Substitutions in a minibinder against a Mutator-like transposase domain-containing protein

The target was the Mutator-like transposase domain-containing protein from Littorina saxatilis, possibly just one domain of it.

Target sequence: MDLAGLHHKTFHTHASQLFTQLEKFRKHVFSETVAYVREVHARYCGTTLGVDDTLNIGTWFTRGHSSHIGVECAVDLLTGLCVDAHVMCTYCQVCESTGQKLFQEKPEEYVAWLVDHLDKCEVNYKGSSGMMEVEAARVIWRRSVNTNKLRYTTLLSDGDSKTFTELNDIKPYGEDIHIDKEECVNHVSKRLGTALREFNFGPAAAADSAQFFGF

Starting binder sequence: MEVPRFASNARKKLLKKMGETIKNPKIKEKFEADLEKWYSLAKNPDSSDEEVFKVYEEILELLLQRN

Computed backbone of the complex, before any changes:
Amino acid sequence: MDLAGLHHKTFHTHASQLFTQLEKFRKHVFSETVAYVREVHARYCGTTLGVDDTLNIGTWFTRGHSSHIGVECAVDLLTGLCVDAHVMCTYCQVCESTGQKLFQEKPEEYVAWLVDHLDKCEVNYKGSSGMMEVEAARVIWRRSVNTNKLRYTTLLSDGDSKTFTELNDIKPYGEDIHIDKEECVNHVSKRLGTALREFNFGPAAAADSAQFFGF
Amino acid sequence: MEVPRFASNARKKLLKKMGETIKNPKIKEKFEADLEKWYSLAKNPDSSDEEVFKVYEEILELLLQRN
């Protein structure tokens, strides 16, 4: 037990450190992408569009194979580059491994473990499957100014009115700024695929990461 | 995922607004023709991604000539 427990703790500690480093790398990639997108908009649209902190950026939502994972992406309409992404997740590996085993084998210790685990849990969404997109959009649109110094213009969605209604209700940029809804006729670009590959360091790692998140 | 084709309606609207700044009538006419060509190719499932992207790049290059 002590050696097995030590091995499990050491593994999770190293994995957590790796995920933290990957998250920092992802944020760095988006920061560089935003800078490039601003430069391109200044070049092709003129400085007026870039000066207002409102760029022609649309958001759209996609799901993995399972209902556990969804991703809201903010994509620049001029270049097709991704400037932000938020993963919604209903799965935590620690809960499904350590937590489940502890609940089954030592239920008297489970509650204390859960209380300690809650602020580390990877689950960030517990609502209905149909509302996952709405919550993901709320997160991305509300953080657009603080994270990227940008205001987005467009929700890219094929017929889902709940998300657009919610954005109009929360008014992330105030009463005077209009948000468009447009059909998502084509999917988000290889730029998003490139960012995911850079985040996961190659096609094999990207496939493993997608399978891991897709459960 | 395909950059050349995504969000074709939203991108057409954006590019049309950008083209309003073009003052040279010959460049503006070519820009409008290329925009319609790109939109048609983006909607056509049989067109290649390379052809769609090439026309899109031509549109952007015409915007550089607006001055």

All structures and outcomes here came from computational prediction, and none was measured in an experiment.

1. For K13S, the predicted verdict on binding was unfavorable. In the binder's first helix, K13 had rested against target E182 and formed a salt bridge with it. Serine, short and uncharged, hardly reached that glutamate, and the binder shifted on the target. Losing the charge pair was the likely cost, and the starting design remained the baseline.

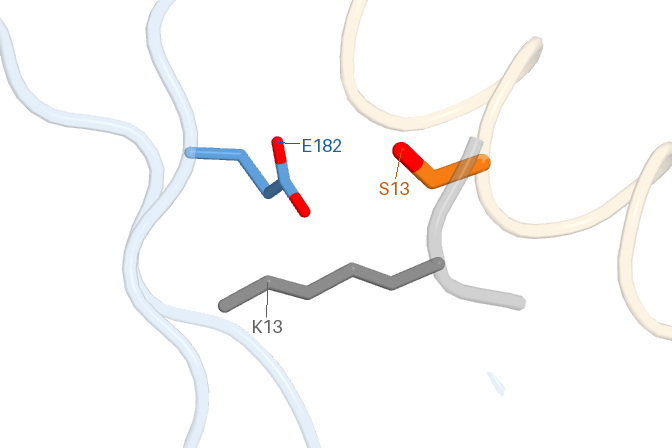
K13S beside target E182, with the old side chain in gray, the new one in orange and the target in blue. Each close-up shows one of several predicted models, with close polar atoms joined by dashes; a bond that most other predictions lack is treated as absent in the text.

2. Variant F6L had lower predicted affinity than the baseline and was dropped. F6, in the binder's N-terminal loop, had lain against target V75 and L77. Leucine kept V75 and reached target W60 and V188, but gave up L77. Both side chains are hydrophobic, so the ring's size or flat shape may have mattered in this pose.

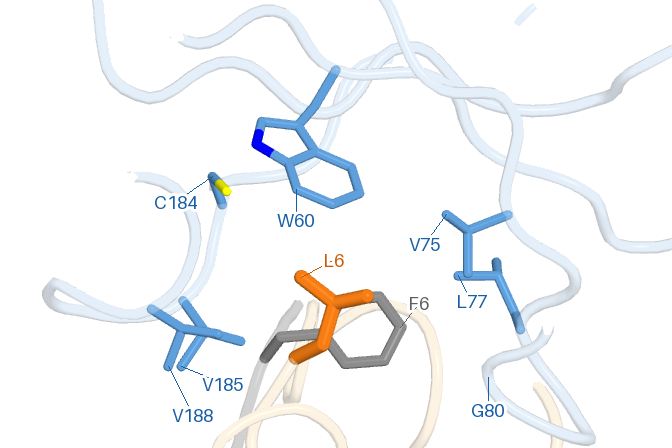
F6L among target residues including W60, V75, L77 and V188.

3. According to the prediction, M18Y made the binder better at holding the target. M18, in the first helix, had made nonpolar contact with target Y44, C45 and L78. Tyrosine stayed against C45 and formed a hydrogen bond to target H41. A ring tipped with a hydroxyl plausibly suited this spot, where hydrophobic surface meets a polar partner, although an accompanying change of pose may also have contributed. M18Y became the baseline.

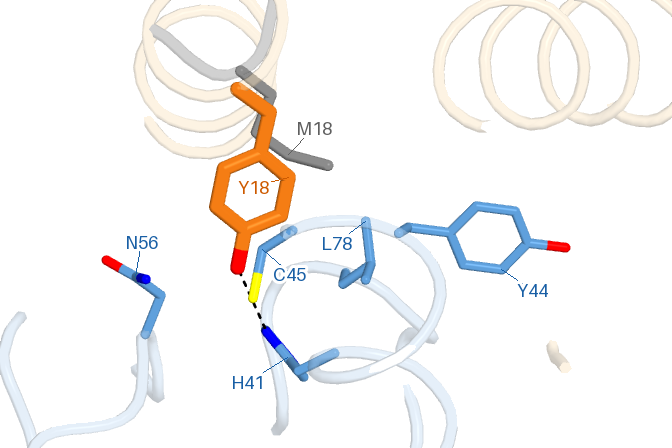
M18Y with target H41, Y44, C45, N56 and L78.

4. F6I left the modelled hold on the target far looser than the baseline's. With M18Y in place, binder F6 had sat against target V75, G80 and V188, and its backbone had hydrogen-bonded to that of target H187. The isoleucine variant could not be placed reliably, so its contacts were unknown. This pose may have depended on a loop arrangement that a beta-branched residue disturbed. Phenylalanine stayed.

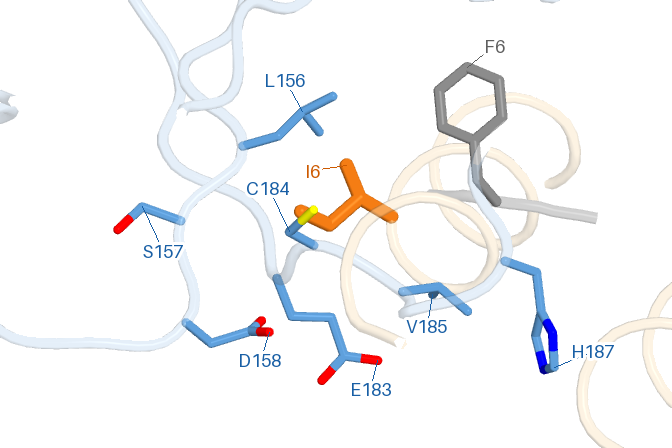
F6I overlaid on the earlier design's pose, near target L156, E183, V185 and H187.

5. For S8D, the computed result was a large loss of binding relative to the baseline. S8, in the binder's first helix, had only grazed target V185, and the variant gave no trustworthy pose, so contacts could not explain the size of the drop. One possibility was repulsion between the new carboxylate and nearby target E183. The substitution was discarded.

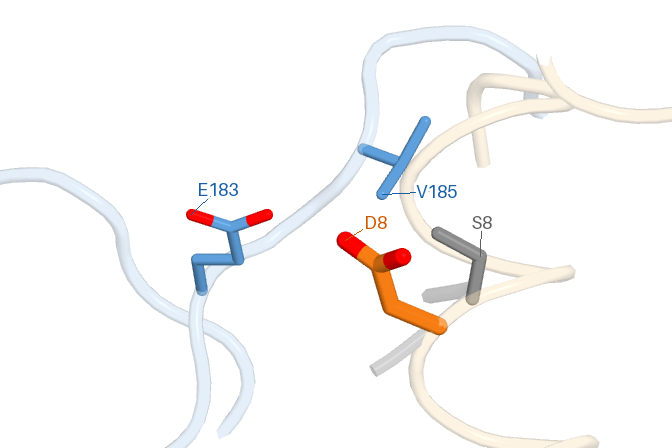
S8D overlaid on the earlier design's pose, with target E183 and V185.

6. Carrying N9K, the binder was predicted to bind worse than the baseline. N9, in the first helix, had hydrogen-bonded to target E183, and lysine lay against the same glutamate in a salt bridge. However, the binder moved, its M1 left target T79, and its Y18 lost the hydrogen bond to target H41. The new charge pair apparently did not repay those losses, and N9 was retained.

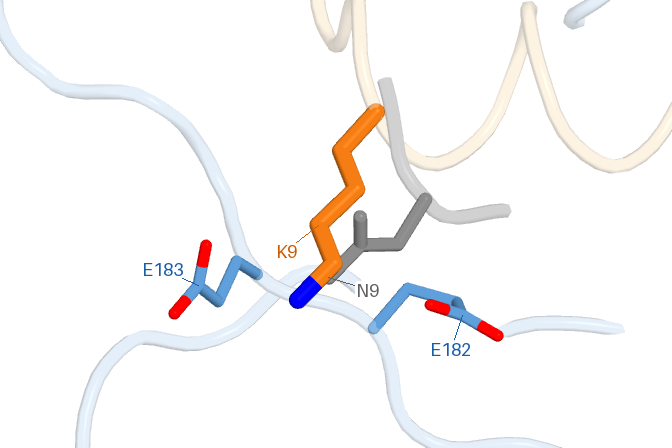
N9K next to target E182 and E183.

7. The predicted verdict on R66M was strongly unfavorable. R66, in the binder's C-terminal tail, had only brushed target R43, Y44, C45 and G46 in this baseline, and methionine made no lasting contact. Such light contacts hardly accounted for so large an effect. A target helix ends there, however, and its exposed carbonyls might favor a positive hydrogen-bond donor over a nonpolar chain. The baseline kept arginine.

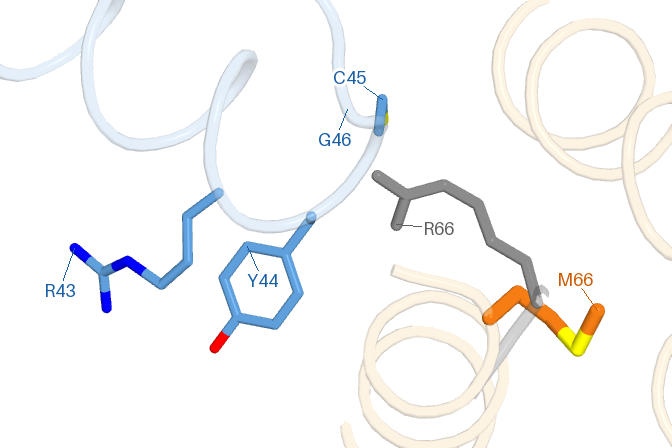
R66M alongside target R43, Y44, C45 and G46.

8. Variant R11V showed higher predicted affinity than the baseline. R11, in the binder's first helix, had leaned on target L77 and hydrogen-bonded to the backbone of L77 and L78. Valine kept only the nonpolar contact with L77. Elsewhere, binder F6 gained a backbone hydrogen bond with target V185, and binder R5 settled against target V188, although it also approached the like charge of target R191. A compact hydrophobic residue may have suited L77 while letting the N-terminal loop seat better. M18Y/R11V became the baseline.

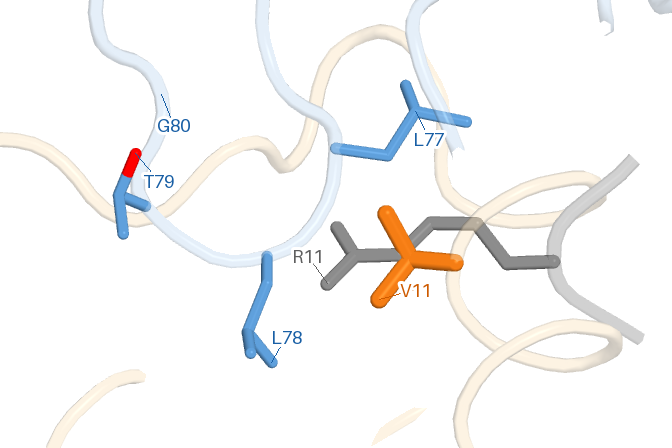
R11V facing target L77, L78, T79 and G80.

9. On this baseline, F6I was predicted to make the binder no better or worse at holding the target. Binder F6 had been touching target L156, V188, S189 and L192, with its backbone bonded to V185. Isoleucine met target V188, R191 and L192 in an altered pose. Binder V3 picked up target L77 and G80, and binder A7 traded target L156 for L77, while binder R5 and A10 lost target V188 and E182, respectively. These changes may have cancelled out. F6I was not kept, but the contrast with variant 4 suggested that its effect depended on the residue at binder position 11.

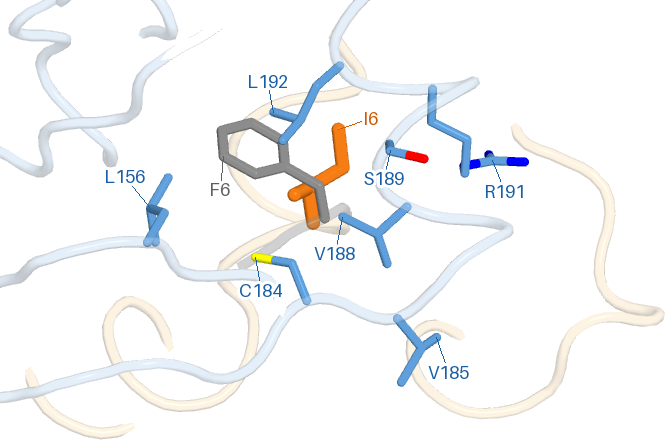
F6I among target residues including L156, V185, V188, R191 and L192.

10. S8P left the modelled hold about as it was. Binder S8 had skimmed target V185, and proline just as lightly touched target E182. Binder K13 gained a salt bridge with target D180, while binder R5, F6 and L14 lost contact with target V188, S189 and L77, respectively. Proline is often tolerated near the start of a helix and, unlike the aspartate tried earlier, adds no charge, which may explain the result. The baseline was unchanged.

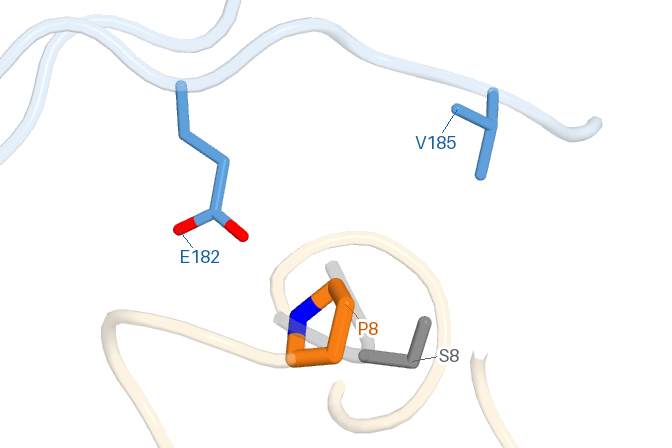
S8P with target E182 and V185.

11. For E2Q, computed binding came out level with the baseline. E2, near the binder's N terminus, had made only glancing contact with target T79, G80 and L192. The glutamine variant formed a hydrogen bond between its backbone and that of T79. Neither this bond nor removal of the charge brought an evident benefit, and E2Q was not carried forward.

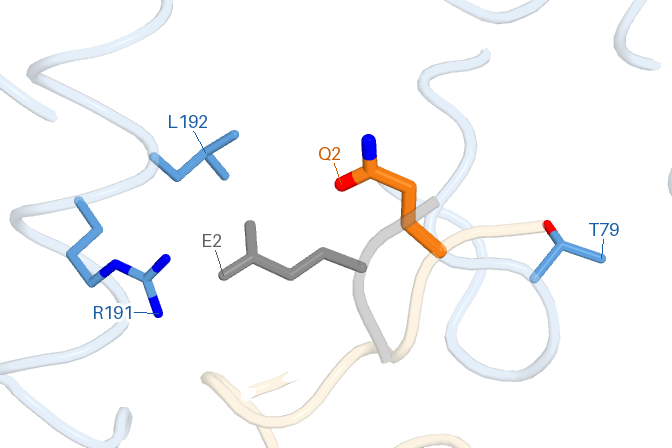
E2Q with target T79, R191 and L192.

12. With F53H, the binder was expected to bind much like the baseline. Neither residue at this site in the third helix made persistent contact with the target. At the interface, binder R5 lost target V188 and binder F6 lost target S189 and L192, suggesting that those particular contacts were dispensable here. F53 was retained.

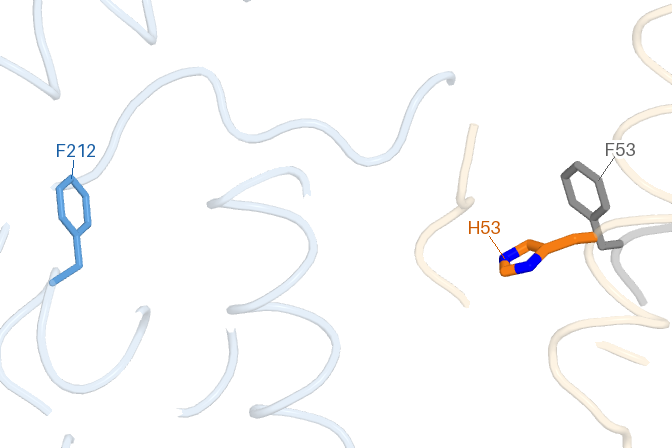
F53H shown with target F212.

13. For F53R, the predicted binding verdict was neutral. Arginine also found no regular partner on the target, which probably explained why even a charge was tolerated. Binder F6 exchanged target L192 for W60, and binder R5 no longer sat close to target R191. Relieving that like-charge pairing brought no net gain, and the baseline stood.

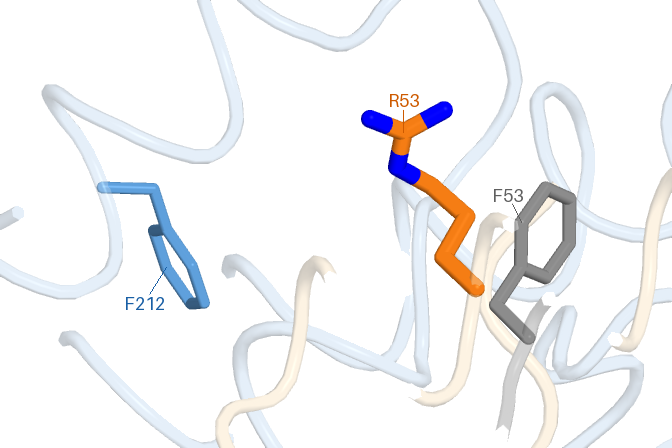
F53R shown with target F212.

14. Variant E2P had a predicted affinity similar to the baseline's. Like the glutamate it replaced in the binder's N-terminal loop, proline only grazed target T79 and G80, while binder F6 added a contact with target W60. Together with E2Q, this suggested that the side chain at position 2 contributed little. E2P was not adopted.

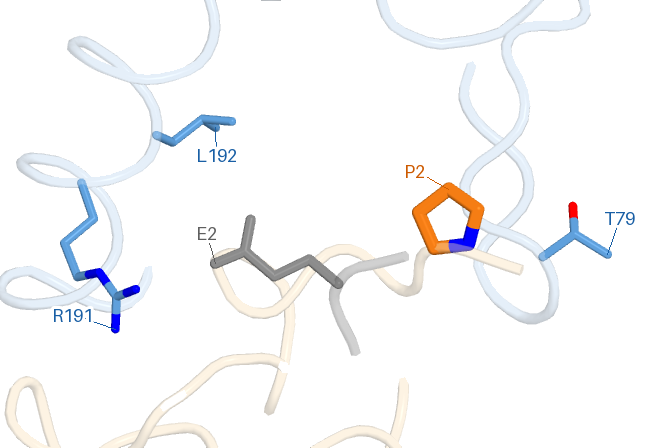
E2P with target T79, R191 and L192.

15. According to the prediction, F6Y made the binder neither better nor worse at holding the target. Tyrosine lay against target R191, replacing phenylalanine's contacts with target L156, V188, S189 and L192 and its backbone bond to V185. Binder L14 gained target H41, and binder R5 lost target V188. As in variant 9, the loop seemed able to find a comparable arrangement once valine occupied position 11. The baseline kept F6.

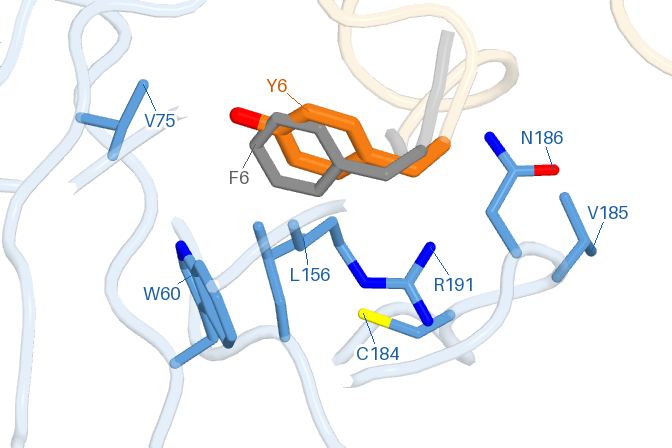
F6Y among target residues including W60, L156, V185 and R191.

The best design overall was M18Y/R11V, with a confidently modelled interface and far better predicted binding than the starting binder.

Final binder sequence: MEVPRFASNAVKKLLKKYGETIKNPKIKEKFEADLEKWYSLAKNPDSSDEEVFKVYEEILELLLQRN

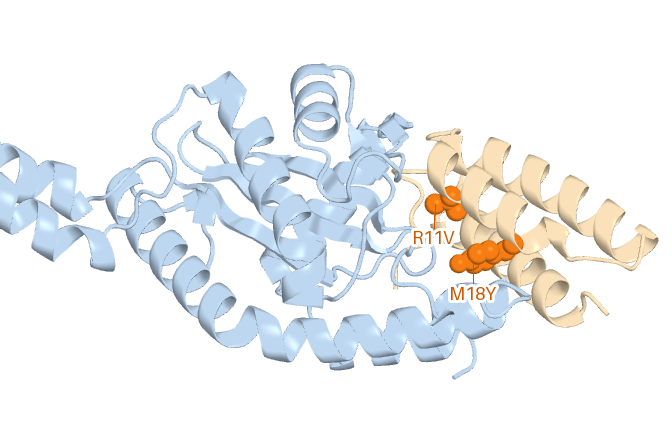
The whole final complex, with the target in pale blue, the binder in pale orange and the M18Y and R11V side chains as orange spheres.

For this target, the predictions favored hydrophobic cover for its L77 and L78, supplied by binder A10, V11 and L14, with valine preferred to arginine at position 11. They favored tyrosine at binder position 18, where it could hydrogen-bond to target H41 and rest against Y44 and C45. Lysine at position 13, paired with target E182, was worth keeping, as was arginine at position 66, which bonded to the backbone of target Y44 in the final model. Binder L60, L63 and L64 also covered target Y44, binder Y56 bonded to the backbone of target L78, and binder D49 paired with target R191, though no variant tested these positions.

Phenylalanine was the safest choice at binder position 6, facing target L156, V188 and L192, although isoleucine and tyrosine were tolerated in the M18Y/R11V background. Positions 2 and 53 accepted the substitutions tried, and position 8 accepted proline. In the backgrounds tested, the predictions disfavored leucine at 6, aspartate at 8, serine at 13 and methionine at 66. They also disfavored lysine at 9, where a new salt bridge came with lost contacts elsewhere.